# Mutating a minibinder against an archaeal PadR domain

The surface this binder covered was a largely hydrophobic stretch of helices, edged with charged and polar side chains, on a PadR N-terminal domain-containing transcription regulator from a Candidatus Bathyarchaeota archaeon. The binder had 86 residues and four helices.

Target: MGLDDIISKFIANALTRVLILQTLSSGELLGGYHILKRITKTLNIRIKLSTFYTILKDMEMKGYINSISSDGKNRVYNITQKGKNALNLSKKYLKTKINDIISKTE

Starting binder: MSPEEILEELRILYGRGKKTKRDAYAIIKAIGPDLTIEEAAKAFQKLIRRWAKKKGLDEETTEDLMELGATAFLIFYEEYLEEKAQ

All structures and outcomes here were computed, and none was confirmed by experiment. Mutations were made in the binder, and each mutant was built from and compared with the incumbent, the best design so far.

## E to I at position 67, A to G at position 70

With these helix 4 mutations, the binder appeared to outbind the starting design. Isoleucine lay against target K91 as glutamate had, perhaps suiting the lysine's hydrocarbon stem. Glycine mostly gave up alanine's contact with target L94, while binder L74 reached target K97. Neither mutation could be credited alone, and both were carried forward.

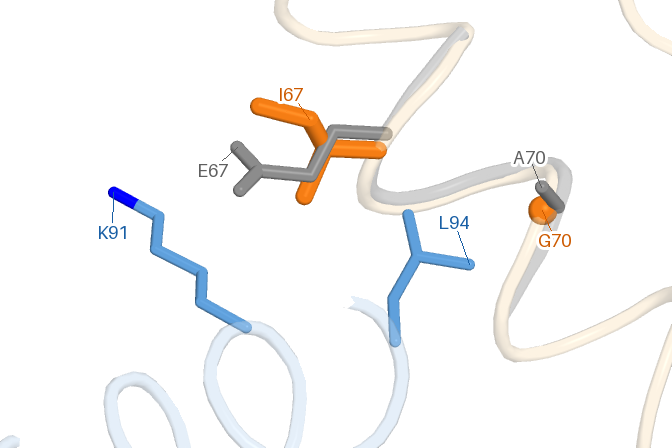
E to I at 67 and A to G at 70 near target K91 and L94, with old side chains gray, new ones orange and target residues blue. Here and below, any dashes link polar atoms that lie close in one sampled model; the discussion ignores those that don't recur across predictions.

## Q to H at position 45

Histidine here was likely on par with the incumbent. This helix 3 glutamine had no lasting target contact, and the ring only grazed target L94, probably too lightly to matter.

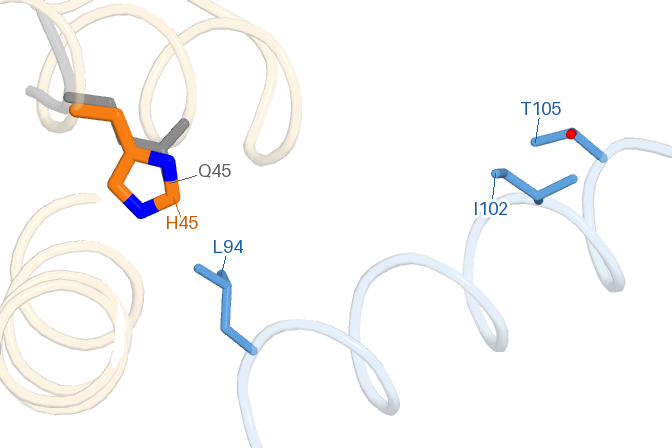
Q to H at 45, with target L94, I102 and T105.

## E to N at position 78

The predicted call for asparagine was no change in binding. In helix 4, glutamate had hydrogen-bonded to target Y93, which the shorter amide hardly reached. That bond seemed dispensable.

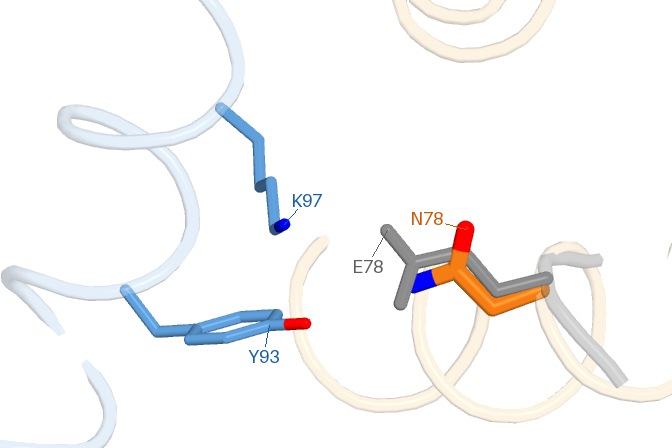
E to N at 78, with target Y93 and K97.

## M to T at position 66

With threonine, predicted affinity stayed where it was. Both side chains merely brushed target L94 from helix 4, so there was apparently little to lose.

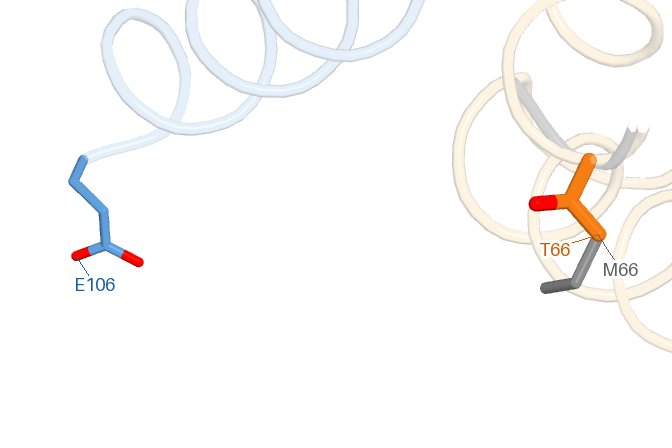
M to T at 66, with target E106.

## R to N at position 49, F to V at position 76

With this pair, the modelled complex seemed just as tightly bound. Position 49, in helix 3, engaged the target with neither side chain. In helix 4, valine lost the phenylalanine's contact with target F10, but binder D23 joined the residues around that ring, possibly compensating.

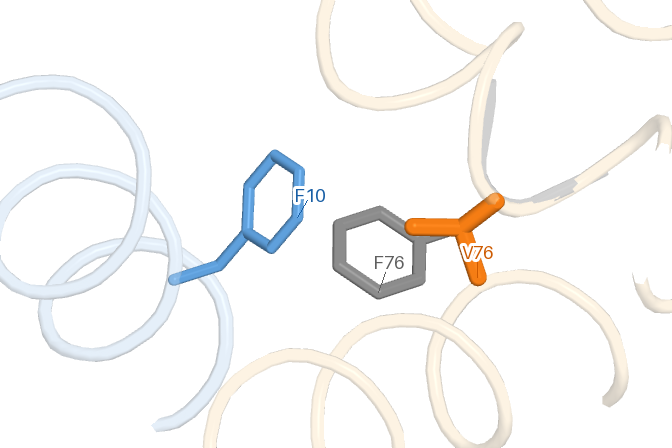
F to V at 76, with target F10.

## T to I at position 61, A to I at position 72

With both isoleucines in helix 4, the binder appeared to underperform the incumbent. Position 61 still met target T42, and position 72 still met target F10. Elsewhere, binder W51 lost target I45 and binder T71 lost target Y93. Extra bulk beside F10 may have shifted the fit, though either mutation could have been responsible.

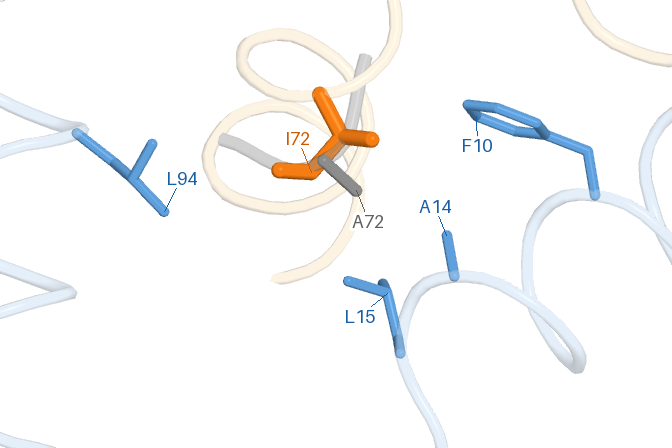
A to I at 72, with target F10, A14, L15 and L94.

## Q to L at position 45

Leucine was likely a match for the incumbent. Unlike glutamine, it skimmed target L94 and I98. Together with the histidine result, this suggested a position too peripheral for added hydrophobic surface to pay.

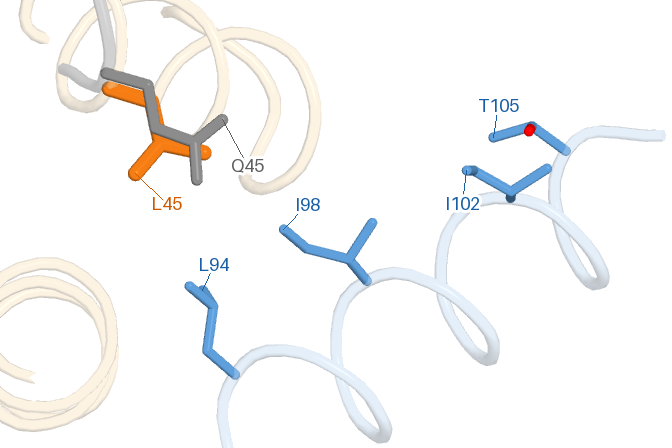
Q to L at 45, with target L94, I98, I102 and T105.

## K to S at position 42, L to V at position 68

The predicted call for this pair was reduced binding. Serine in helix 3 gave up only a faint contact with target I101. Valine in helix 4 kept target V18 but lost K91, and several helix 1 contacts disappeared. The shortened side chain at 68 was the likelier cause, though it was not tested alone.

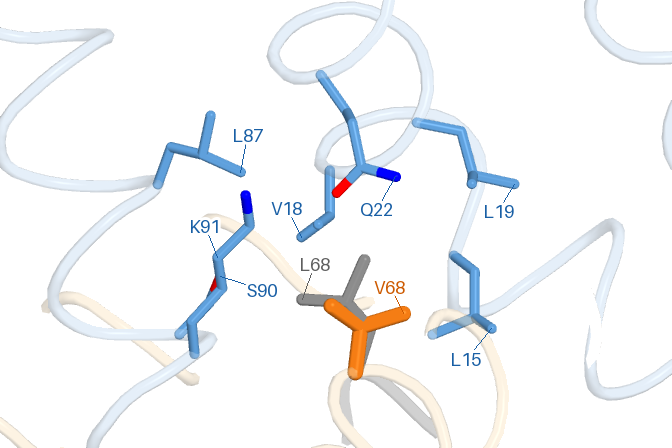
L to V at 68, with target L15, V18, L19, Q22, L87, S90 and K91.

## I to M at position 48, G to K at position 69

With these mutations, computed affinity held steady. Methionine in helix 3 settled against target I7 and I11, and lysine in helix 4 against I11 and L15, where the old residues had made only glancing contact. Binder Y14, L47 and W51 each lost a partner, perhaps cancelling the gains.

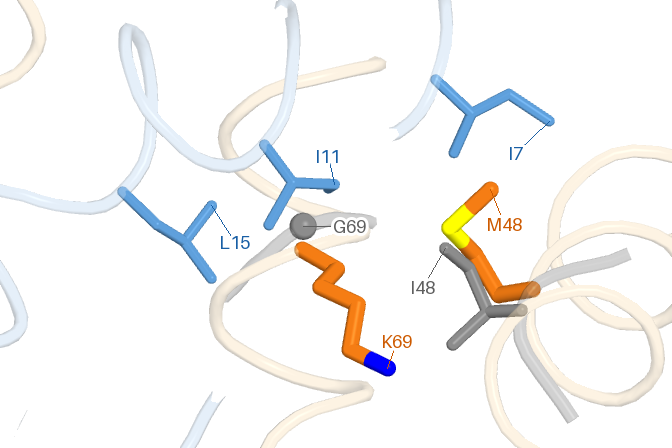
I to M at 48 and G to K at 69, with target I7, I11 and L15.

## R to N at position 49, A to T at position 72

With this pair, the modelled complex seemed more loosely bound. Position 49 again stayed clear of the target. Threonine kept alanine's contact with target F10, but helix 1 rearranged, losing contacts with target V18 and K62. Since asparagine 49 had been tolerated in another pair, suspicion fell on position 72, where a branched side chain had again accompanied a decline.

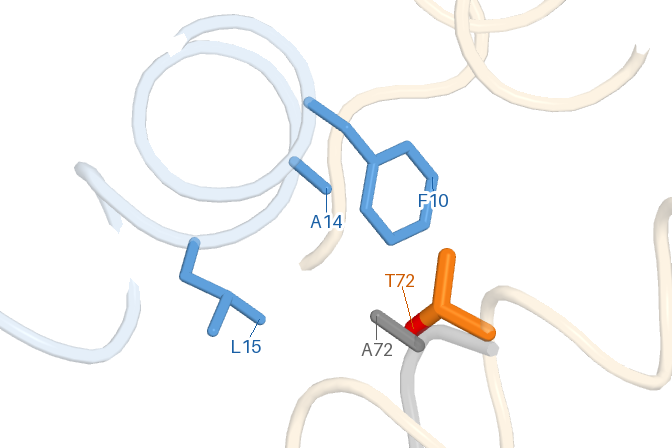
A to T at 72, with target F10, A14 and L15.

## E to I at position 9, A to Y at position 24

With these in place, the binder appeared to match the incumbent. In helix 1, isoleucine traded a hydrogen bond to target Y64 for contact with A86, keeping L89. In helix 2, tyrosine met target F10 as alanine had, while binder T20 lost that ring. These exchanges may have evened out.

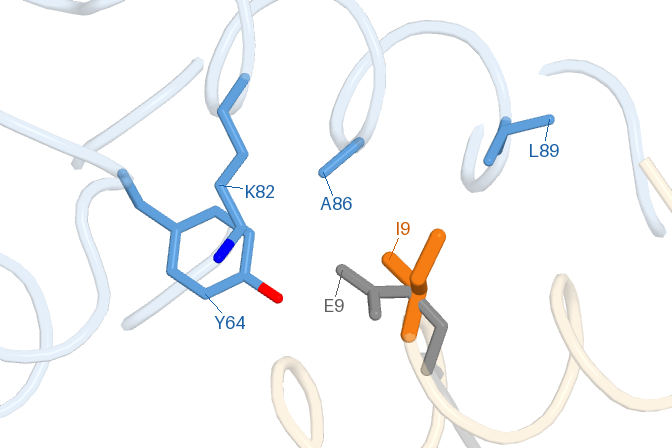
E to I at 9, with target Y64, K82, A86 and L89.

## A to P at position 24, L to K at position 47

This mutant was likely level with the incumbent. Proline in helix 2 left target F10, lysine in helix 3 kept target L3 but lost I7, and binder T20 came away from the target. Binder F76 gained target A14, but the contacts did not really explain the tolerance.

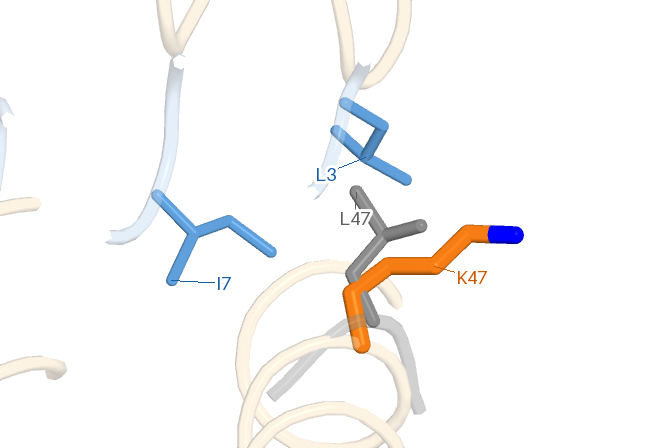
L to K at 47, with target L3 and I7.

## Y to F at position 14

The predicted call for phenylalanine was enhanced binding. This helix 1 ring lay against target L15, V18 and S90 before and after. Tyrosine's hydroxyl had shown no hydrogen bond to the target, so removing it plausibly avoided burying an unsatisfied polar group. Binder L68 also gained target L15. This mutant became the incumbent.

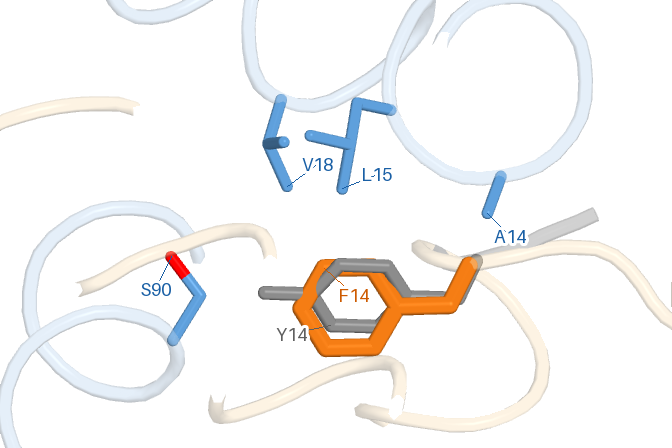
Y to F at 14, with target A14, L15, V18 and S90.

## D to Q at position 23, E to K at position 63

With this pair, predicted affinity did not move. Aspartate in helix 2 had touched target I6. Glutamine also reached K9 and F10, hydrogen-bonding to N13 and the F10 backbone. Position 63, in helix 4, stayed out of contact. The new bonds may only have replaced bonds to water.

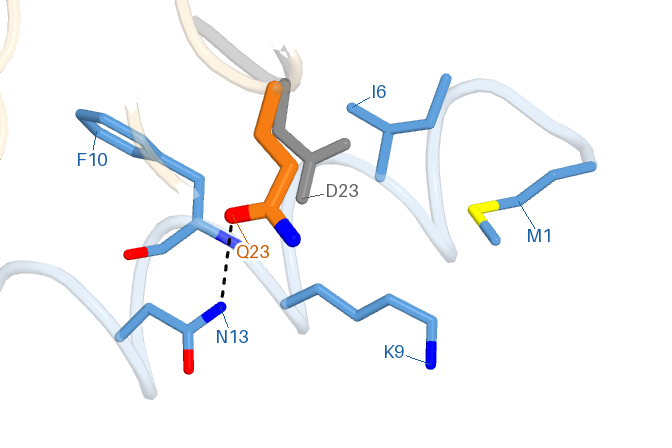
D to Q at 23, with target M1, I6, K9, F10 and N13.

## E to D at position 9, F to Y at position 14

With these helix 1 mutations, the modelled complex seemed looser. The shorter aspartate lost the hydrogen bond to target Y64 and the contact with L89. Tyrosine kept the ring's partners, but binder L68 lost target L15. Restoring the hydroxyl undid an isolated gain and probably contributed, leaving aspartate's share uncertain.

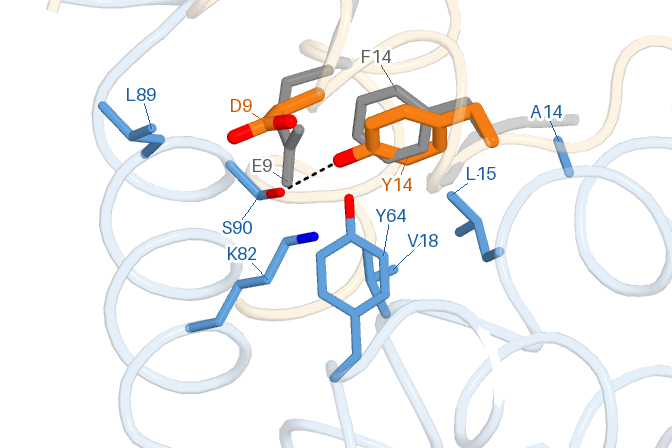
F to Y at 14 and E to D at 9, with target A14, L15, V18, Y64, K82, L89 and S90.

## L to F at position 68, T to D at position 71

With these helix 4 mutations, the binder appeared to fall behind the incumbent. Phenylalanine kept leucine's partners and added target Q22, L87 and K91. Aspartate swapped threonine's hydrogen bond to the target S90 backbone for backbone bonds at K92, Y93 and L94. Crowding by the ring or partial burial of the charge could have outweighed the added contacts.

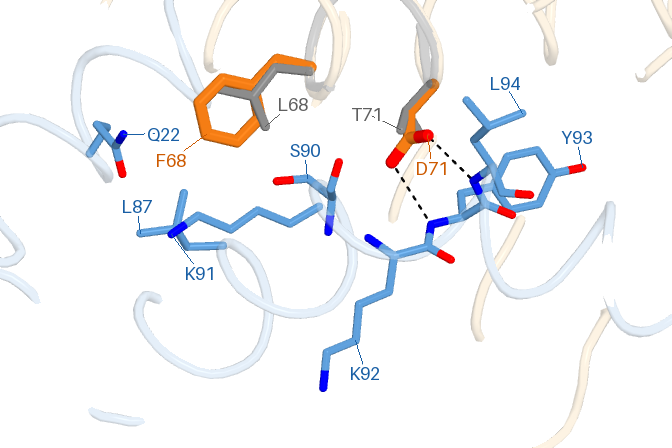
L to F at 68 and T to D at 71, with target Q22, L87, S90, K91, K92, Y93 and L94.

## The final design and what this target wants

The best design carried E to I at position 67, A to G at position 70 and Y to F at position 14. It was predicted to bind better than the start, with a confidently modelled interface.

Final binder: MSPEEILEELRILFGRGKKTKRDAYAIIKAIGPDLTIEEAAKAFQKLIRRWAKKKGLDEETTEDLMILGGTAFLIFYEEYLEEKAQ

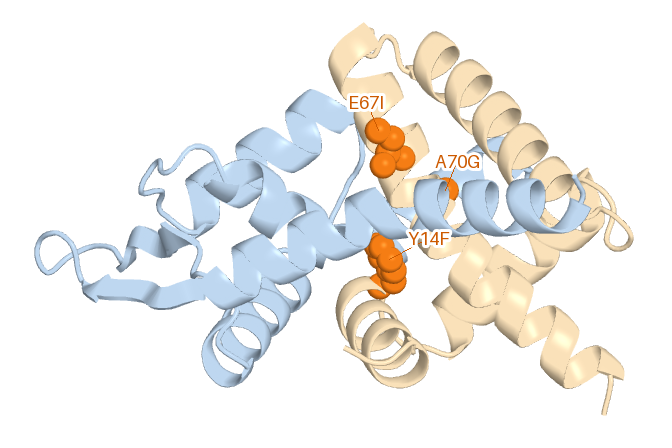
The final complex, with the target pale blue, the binder pale orange and side chains that differ from the start as orange spheres.

The predictions favored a closely fitted hydrophobic interface. Binder I27, F44, A72 and F73 surrounded target F10, while binder L10 and L13 covered the patch around target V18, A86, L89 and Y93. Binder W51 lay across target I7, I11 and I45 and hydrogen-bonded to S8, and binder K54 paired with target D4. Of these binder positions, only 72 was varied.

The clearest preference was phenylalanine over tyrosine at binder position 14, facing target L15 and V18. Isoleucine 67 and glycine 70 were favored as a pair. On the evidence of double mutants, the predictions also favored keeping a small alanine at 72, leucine at 68 and neutral threonine at 71. They argued against branching at 72, resizing 68, or putting aspartate at 9 or 71. Peripheral positions such as 45, 66 and 78 tolerated the changes tried, and extra contacts alone did not reliably improve predicted binding.